Student: The target is mitochondrial branched-chain-amino-acid aminotransferase 1 (BCAT1) from Arabidopsis thaliana: KIWGFRMHGTKAAASVVEEHVSGAEREDEEYADVDWDNLGFSLVRTDFMFATKSCRDGNFEQGYLSRYGNIELNPAAGILNYGQGLIEGMKAYRGEDGRVLLFRPELNAMRMKIGAERMCMHSPSVHQFIEGVKQTVLANRRWVPPPGKGSLYLRPLLFGSGASLGVAAASEYTFLVFGSPVQNYFKEGTAALNLYVEEVIPRAYLGGTGGVKAISNYGPVLEVMRRAKSRGFSDVLYLDADTGKNIEEVSAANIFLVKGNTIVTPATSGTILGGITRKSIIEIALDLGYKVEERSVPVEELKEAEEVFCTGTAAGVASVGSITFKNTRTEYKVGDGIVTQQLRSILVGIQTGSIQDTKDWVLQIA

The starting nanobody, numbered sequentially like the target, is: EVQLLESGGGEVQPGGSLRLSCAASGFTFSHWDINWYRQAPGKQREWVSTIYIGGSTTYAESVEGRFTISRDNAKNTLYLQMSSLRAEDTAVYYCAAGFEKWQVDHWGQGTLVTVKP

Predicted starting complex, target first:
Amino acid sequence: KIWGFRMHGTKAAASVVEEHVSGAEREDEEYADVDWDNLGFSLVRTDFMFATKSCRDGNFEQGYLSRYGNIELNPAAGILNYGQGLIEGMKAYRGEDGRVLLFRPELNAMRMKIGAERMCMHSPSVHQFIEGVKQTVLANRRWVPPPGKGSLYLRPLLFGSGASLGVAAASEYTFLVFGSPVQNYFKEGTAALNLYVEEVIPRAYLGGTGGVKAISNYGPVLEVMRRAKSRGFSDVLYLDADTGKNIEEVSAANIFLVKGNTIVTPATSGTILGGITRKSIIEIALDLGYKVEERSVPVEELKEAEEVFCTGTAAGVASVGSITFKNTRTEYKVGDGIVTQQLRSILVGIQTGSIQDTKDWVLQIA
Amino acid sequence: EVQLLESGGGEVQPGGSLRLSCAASGFTFSHWDINWYRQAPGKQREWVSTIYIGGSTTYAESVEGRFTISRDNAKNTLYLQMSSLRAEDTAVYYCAAGFEKWQVDHWGQGTLVTVKP
């Protein structure tokens, strides 16, 4: 009975680099041998990962690249016993001109550092974080998809690796960066999200860790998301724990409402993750002349919106086609010629280098 | 150590103008969204304005059109230009730095603005 969960780890995403004997000088060295048209958002193992550990004084060593592989942990490691860990999510893009670009990587670094303070962890400096990411991308350059075929998703990961039995901060921390080529989270033209408002189980509460990207935030989301998906919804939209009356965010993305020339998003007041796509969309919208409001948003206000969209590194800027609250389904504008598409096009253009980066958001690494 | 030091407060007549400054030290100023908040006597602290890392600005409805936030990253200084001041603008004004608007990591000590009736 208990043995029924013998999971065969899949090697399906393992990269197989076939030696190619040909006159085409770019086929076997510039790009990995991957079917770039059939990528999903699943793990594809790449060549290398970056690793470093904290010293006893809390500073991190210079770090090193190793081949992608398993890590070894003491059974008493803080991450395994007390959930002391943080993740980040970011993408490397290949532009039409061949550049390899990162989008606002200093913000990911700052967010991890802030999360580490909340979780009583030592964290790499902003500089060390960005260097680890750069080394990872460069070492895996052939895994960055061709223009228009996706991106290299990067997972910086920080966790308590030191062993301890008491409830205490770990004595040693490990910082890793690995990547996997992915396509857009929603790639079909009718991939508008259909959300269900979750009224019973909040994602976060004041005093918890919902405002930082703690690993322990994501286990509790799984049951709620699975139930919504089994009912045919794309994901859930959470309400605040304190009152149950204001929208907050979906499982792993922030949410925006469009009301005429005003764009509204719930304030990030300790229970909502400060998304980097969210921050970027706010600035783009302001530059375009929209009024942007960051505030409490009563769930009833969903009926007043013309468009709704979600933002996140995985989802990008994703249209919401409908939201169901208390058996009432509200539908929203989707498709071309709407504010959501305007914002998405500008963001993607900046990320891929097709639109001029007037704000120094893009870091060229190759 | 991180410090935010506001200045420029004082008394002014209704309809007048003031310029507040906030000198920052002990952190990388250009890496933060910077905010002005205010607290009137007997009231809760309220958000006034934000300038984002990329230079975009937002304002509370009560001050939009009258106040202008700006930053000088080379001088690590934040400004709030206030015009058309009203009695209800009387408050202690604080600058604040944070990754998130409502999760402020660093606060200043405040500077008092009094708009005389």

Tutor: Every structure, gain, loss and tie here is a computed estimate, not a measurement.

Student: What does T58L/F99W do in the binder?

Tutor: Predicted binding is essentially unchanged, so the parent sequence stays. In CDR3, W99 lies against the target's helical L107, M110, R111, I114 and K279, as phenylalanine does, and adds a hydrogen bond to the target's G274 backbone. In CDR2, L58 only grazes the target, like threonine. Binder K101 loses its salt bridge to target E294, so gains and losses may cancel.

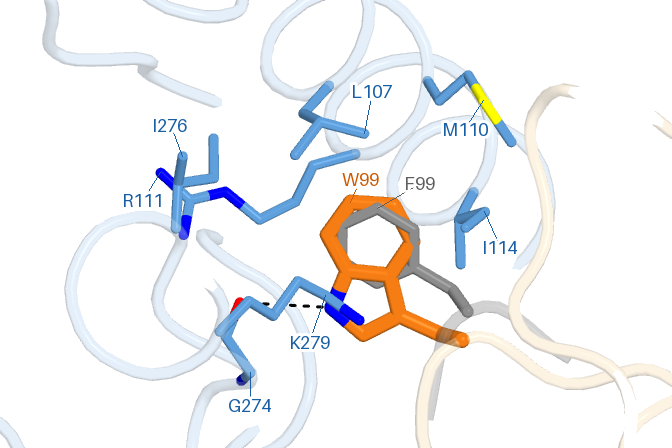
F99W near target L107, M110, R111 and G274, with the old side chain gray, the new one orange and target residues blue. Here and below, any dashes link polar atoms that lie close in one sampled model; the text goes by what most predictions agree on, which may be fewer bonds.

Student: And I53S/F99Y?

Tutor: This variant scores far above the parent sequence and replaces it. In CDR2, S53 hydrogen-bonds to target R104, which isoleucine merely brushes. Y99 keeps the aromatic packing and adds a hydrogen bond to the target's L107 backbone. Both new hydroxyls appear to find partners, but their contributions can't be separated.

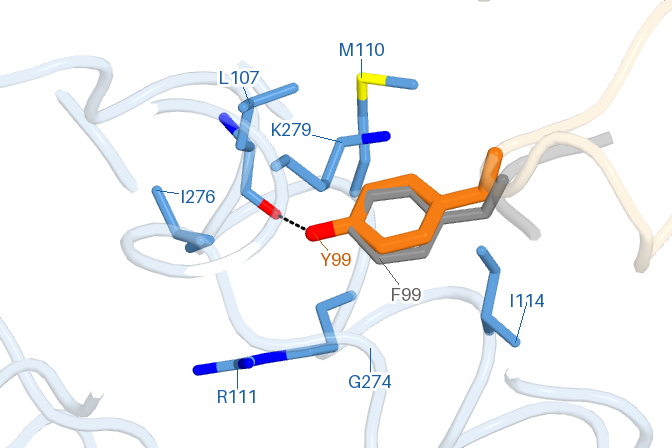
F99Y among target L107, M110, R111, I114 and K279.

Student: What about Y52D/S53I?

Tutor: It is predicted to weaken binding greatly and is dropped. The replacements remove the serine's bond to target R104 and a CDR2 tyrosine that rests on target I282, E283 and L286 and hydrogen-bonds to E294. Aspartate may be repelled by those glutamates, but no reliable pose emerges to show it.

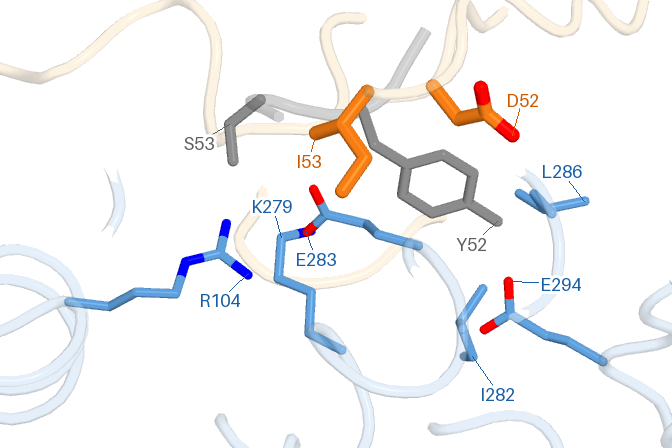
Y52D/S53I with target R104, I282, E283, L286 and E294.

Student: How does T58R fare?

Tutor: It comes out far behind in the prediction. Where threonine hardly reaches the target, arginine contacts L286, hydrogen-bonds to the V292 backbone and forms a salt bridge with E294. However, binder Y52 loses target I282, and binder G55 and S56 lose hydrogen bonds to target E283. Accommodating the long side chain may disturb the rest of CDR2.

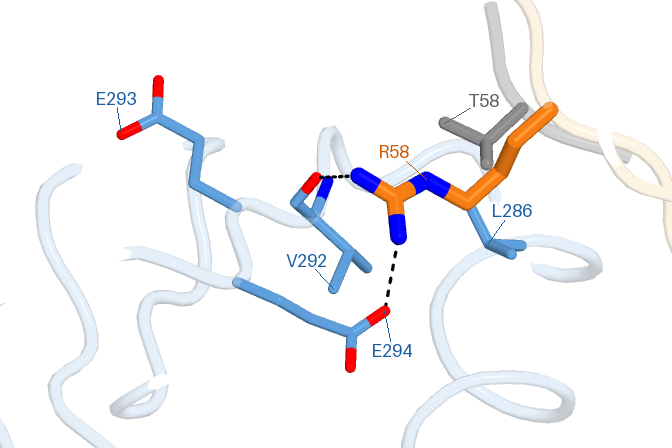
T58R beside target L286, V292 and E294.

Student: What happens with S53I/T57H?

Tutor: Predicted binding is sharply reduced, with no trustworthy pose. The parent's T57 only skims target L286, while S53 bonds to target R104. Both variants that restore isoleucine do badly, suggesting the serine matters, though neither isolates it.

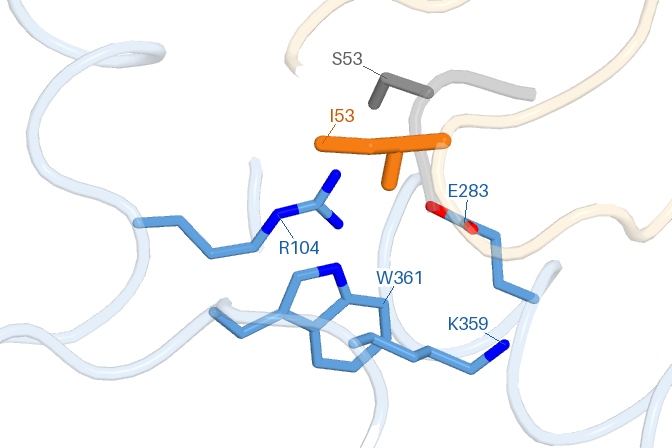
S53I near target R104, E283, K359 and W361.

Student: And T58N?

Tutor: It is computed to be favorable and is carried forward. Asparagine turns threonine's glancing contacts into packing on target L286 and a hydrogen bond to the V292 backbone. Arginine makes these too, but the compact amide apparently does so without unsettling its CDR2 neighbors.

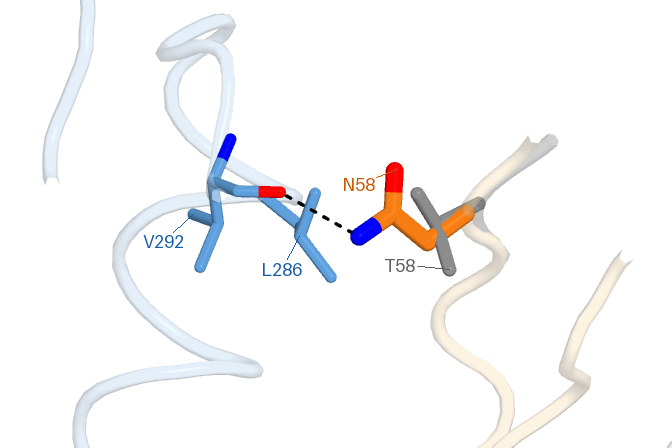
T58N beside target L286 and V292.

Student: What does G55Y/K101S do?

Tutor: It scores below the parent sequence. In CDR3, S101 hydrogen-bonds to target E294, which lysine scarcely touches in this parent. But Y55 loses glycine's backbone bond to target E283, and binder H31, Y99 and E100 lose some packing. The CDR2 turn may need glycine's flexibility, though either replacement could be responsible.

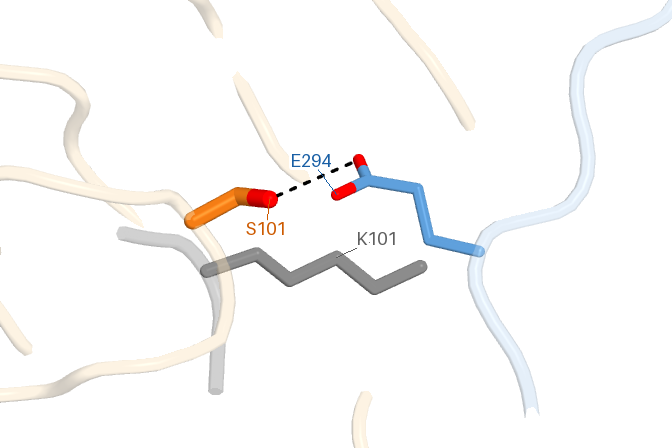
K101S beside target E294.

Student: How about W32M/D33Y?

Tutor: This CDR1 pair is computed to be unfavorable. Tryptophan leans on target M110, whereas M32 finds no lasting contact. Y33 still touches target K279 but cannot make aspartate's salt bridge. Losing the ring, the charge pair or both could explain it.

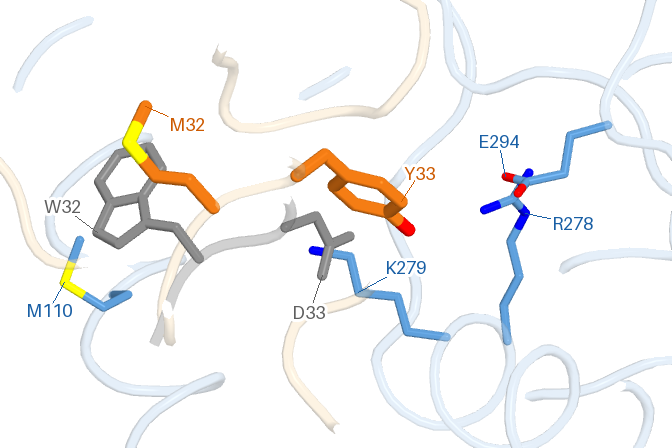
W32M/D33Y with target M110, R278, K279 and E294.

Student: And W32Y/E100D?

Tutor: It is predicted to strengthen binding and becomes the parent sequence. Y32 keeps a ring against target M110. The shorter D100 hydrogen-bonds to target T268, giving up glutamate's packing and its salt bridge with R278, but also its closeness to the negatively charged E294. Relief of that repulsion may help, though neither replacement is tested alone. Binder Y99 also switches its hydrogen bond from the target's L107 backbone to that of G274.

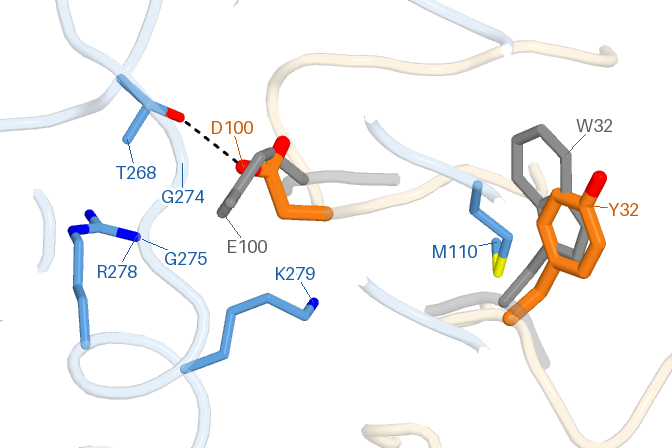
W32Y/E100D with target M110, T268, G274, R278 and K279.

Student: What about G54N?

Tutor: It scores far below the parent sequence. Glycine's backbone hydrogen-bonds to target E283 and K359; with asparagine, the binder cannot be placed with confidence. Probably this close approach leaves no room for a side chain, or needs a backbone shape that favors glycine.

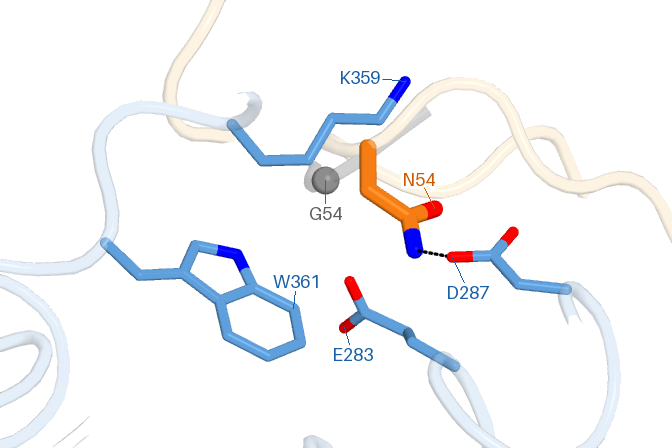
G54N near target E283, D287, K359 and W361.

Student: How does H31R do?

Tutor: Predicted binding is reduced. In CDR1, histidine sits against both E106 and M110 on a target helix, while arginine keeps only E106, with no salt bridge despite their opposite charges. A compact ring seems to fit this surface better.

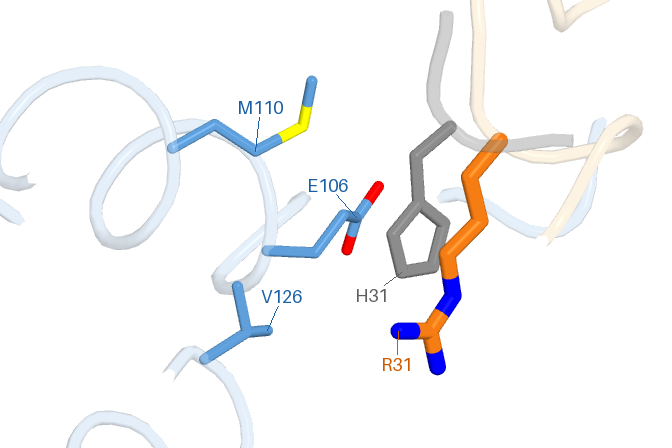
H31R near target E106, M110 and V126.

Student: And K101R?

Tutor: It comes out ahead in the prediction and is kept. Lysine lies against target E294 in this parent, while arginine retains the positive charge but makes only faint contact. The contacts don't explain the gain.

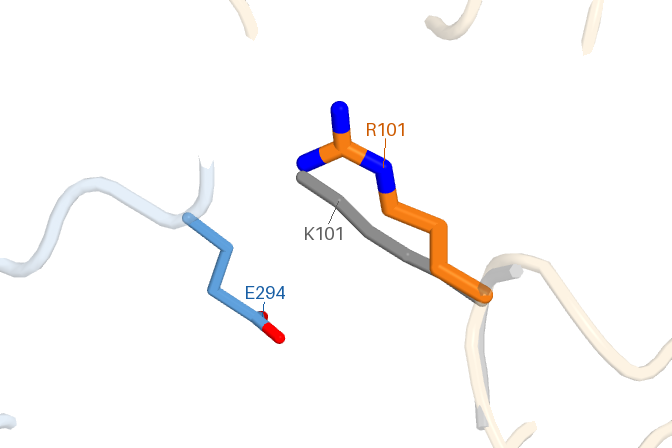
K101R beside target E294.

Student: What does W102H do?

Tutor: It scores about level with the parent sequence, so tryptophan stays. Histidine keeps contact with target A267 and E294 but loses S269, while binder R101 gains a hydrogen bond to the E294 backbone. A smaller ring seems sufficient at this CDR3 position.

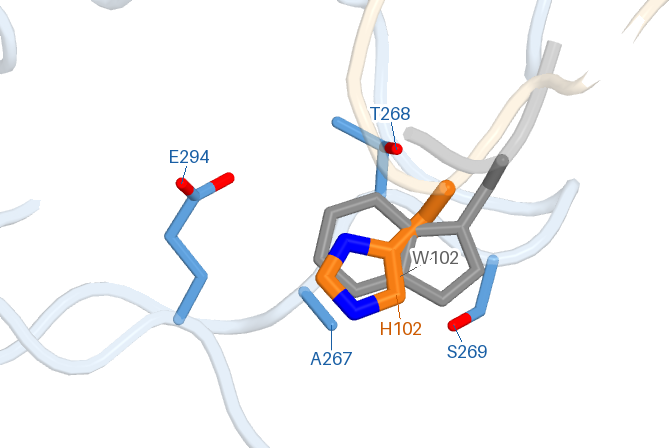
W102H near target A267, T268, S269 and E294.

Student: What happens with N58L?

Tutor: It is predicted to weaken binding. Leucine is similar in size, but its side chain cannot hydrogen-bond to the target's V292 backbone, and it only brushes L286. That suggests the amide's polarity matters as well as its size.

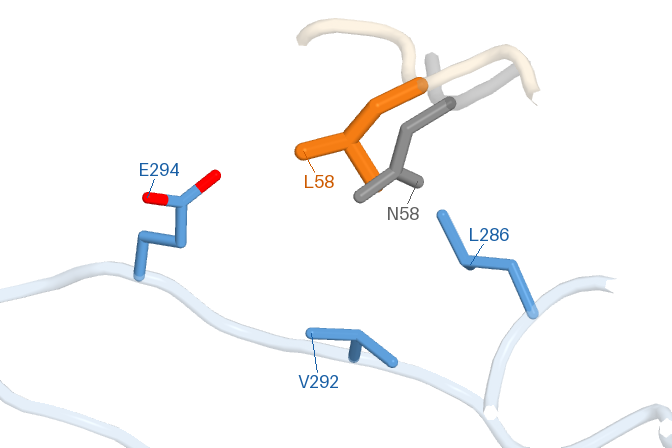
N58L beside target L286, V292 and E294.

Student: And T57F?

Tutor: Predicted binding is about unchanged, and threonine stays. Either side chain just grazes target L286, so the ring presumably has little to engage.

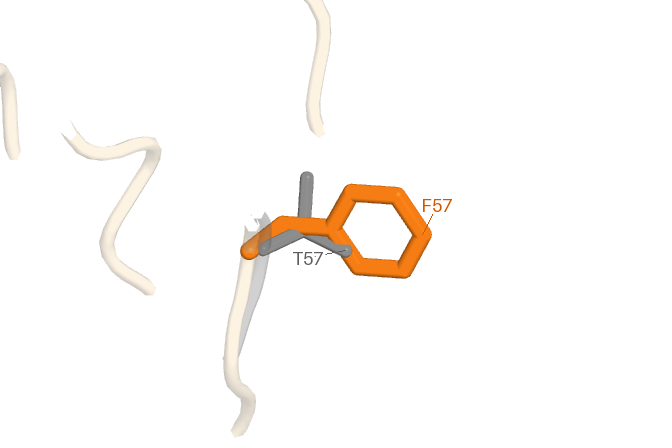
T57F, with no target residue close enough to be drawn.

Student: Which design is best overall?

Tutor: The one carrying W32Y/I53S/T58N/F99Y/E100D/K101R, which scores far above the start and has a confidently predicted interface: EVQLLESGGGEVQPGGSLRLSCAASGFTFSHYDINWYRQAPGKQREWVSTIYSGGSTNYAESVEGRFTISRDNAKNTLYLQMSSLRAEDTAVYYCAAGYDRWQVDHWGQGTLVTVKP

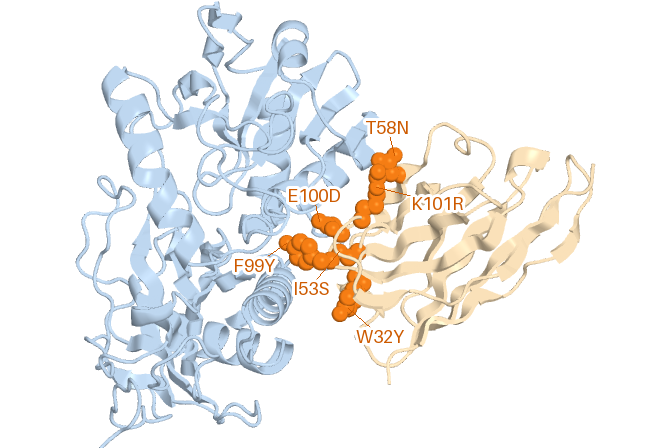
The final complex, with the target pale blue, the binder pale orange and side chains that differ from the start as orange spheres.

Student: So what does this target want from a binder?

Tutor: The predictions favor rings against the target helix around M110: tyrosine at binder position 99, an aromatic at 32 and histidine at 31. They also favor binder D33 paired with target K279, D100 bonded to target T268, and arginine at 101.

In CDR2, they favor Y52 on the target's I282, E283 and L286, glycines at 54 and 55 for close backbone bonds, and small polar side chains: S53 for target R104, S56 for E283 and D287, and N58 for the V292 backbone. Binder position 57 tolerates phenylalanine, and 102 tolerates histidine.

They argue against enlarging G54, arginine at 31, and arginine or leucine at 58. From paired replacements, and so less certainly, they also disfavor an acid at 52, isoleucine at 53, bulk at 55, and losing the ring at 32 or the charge at 33.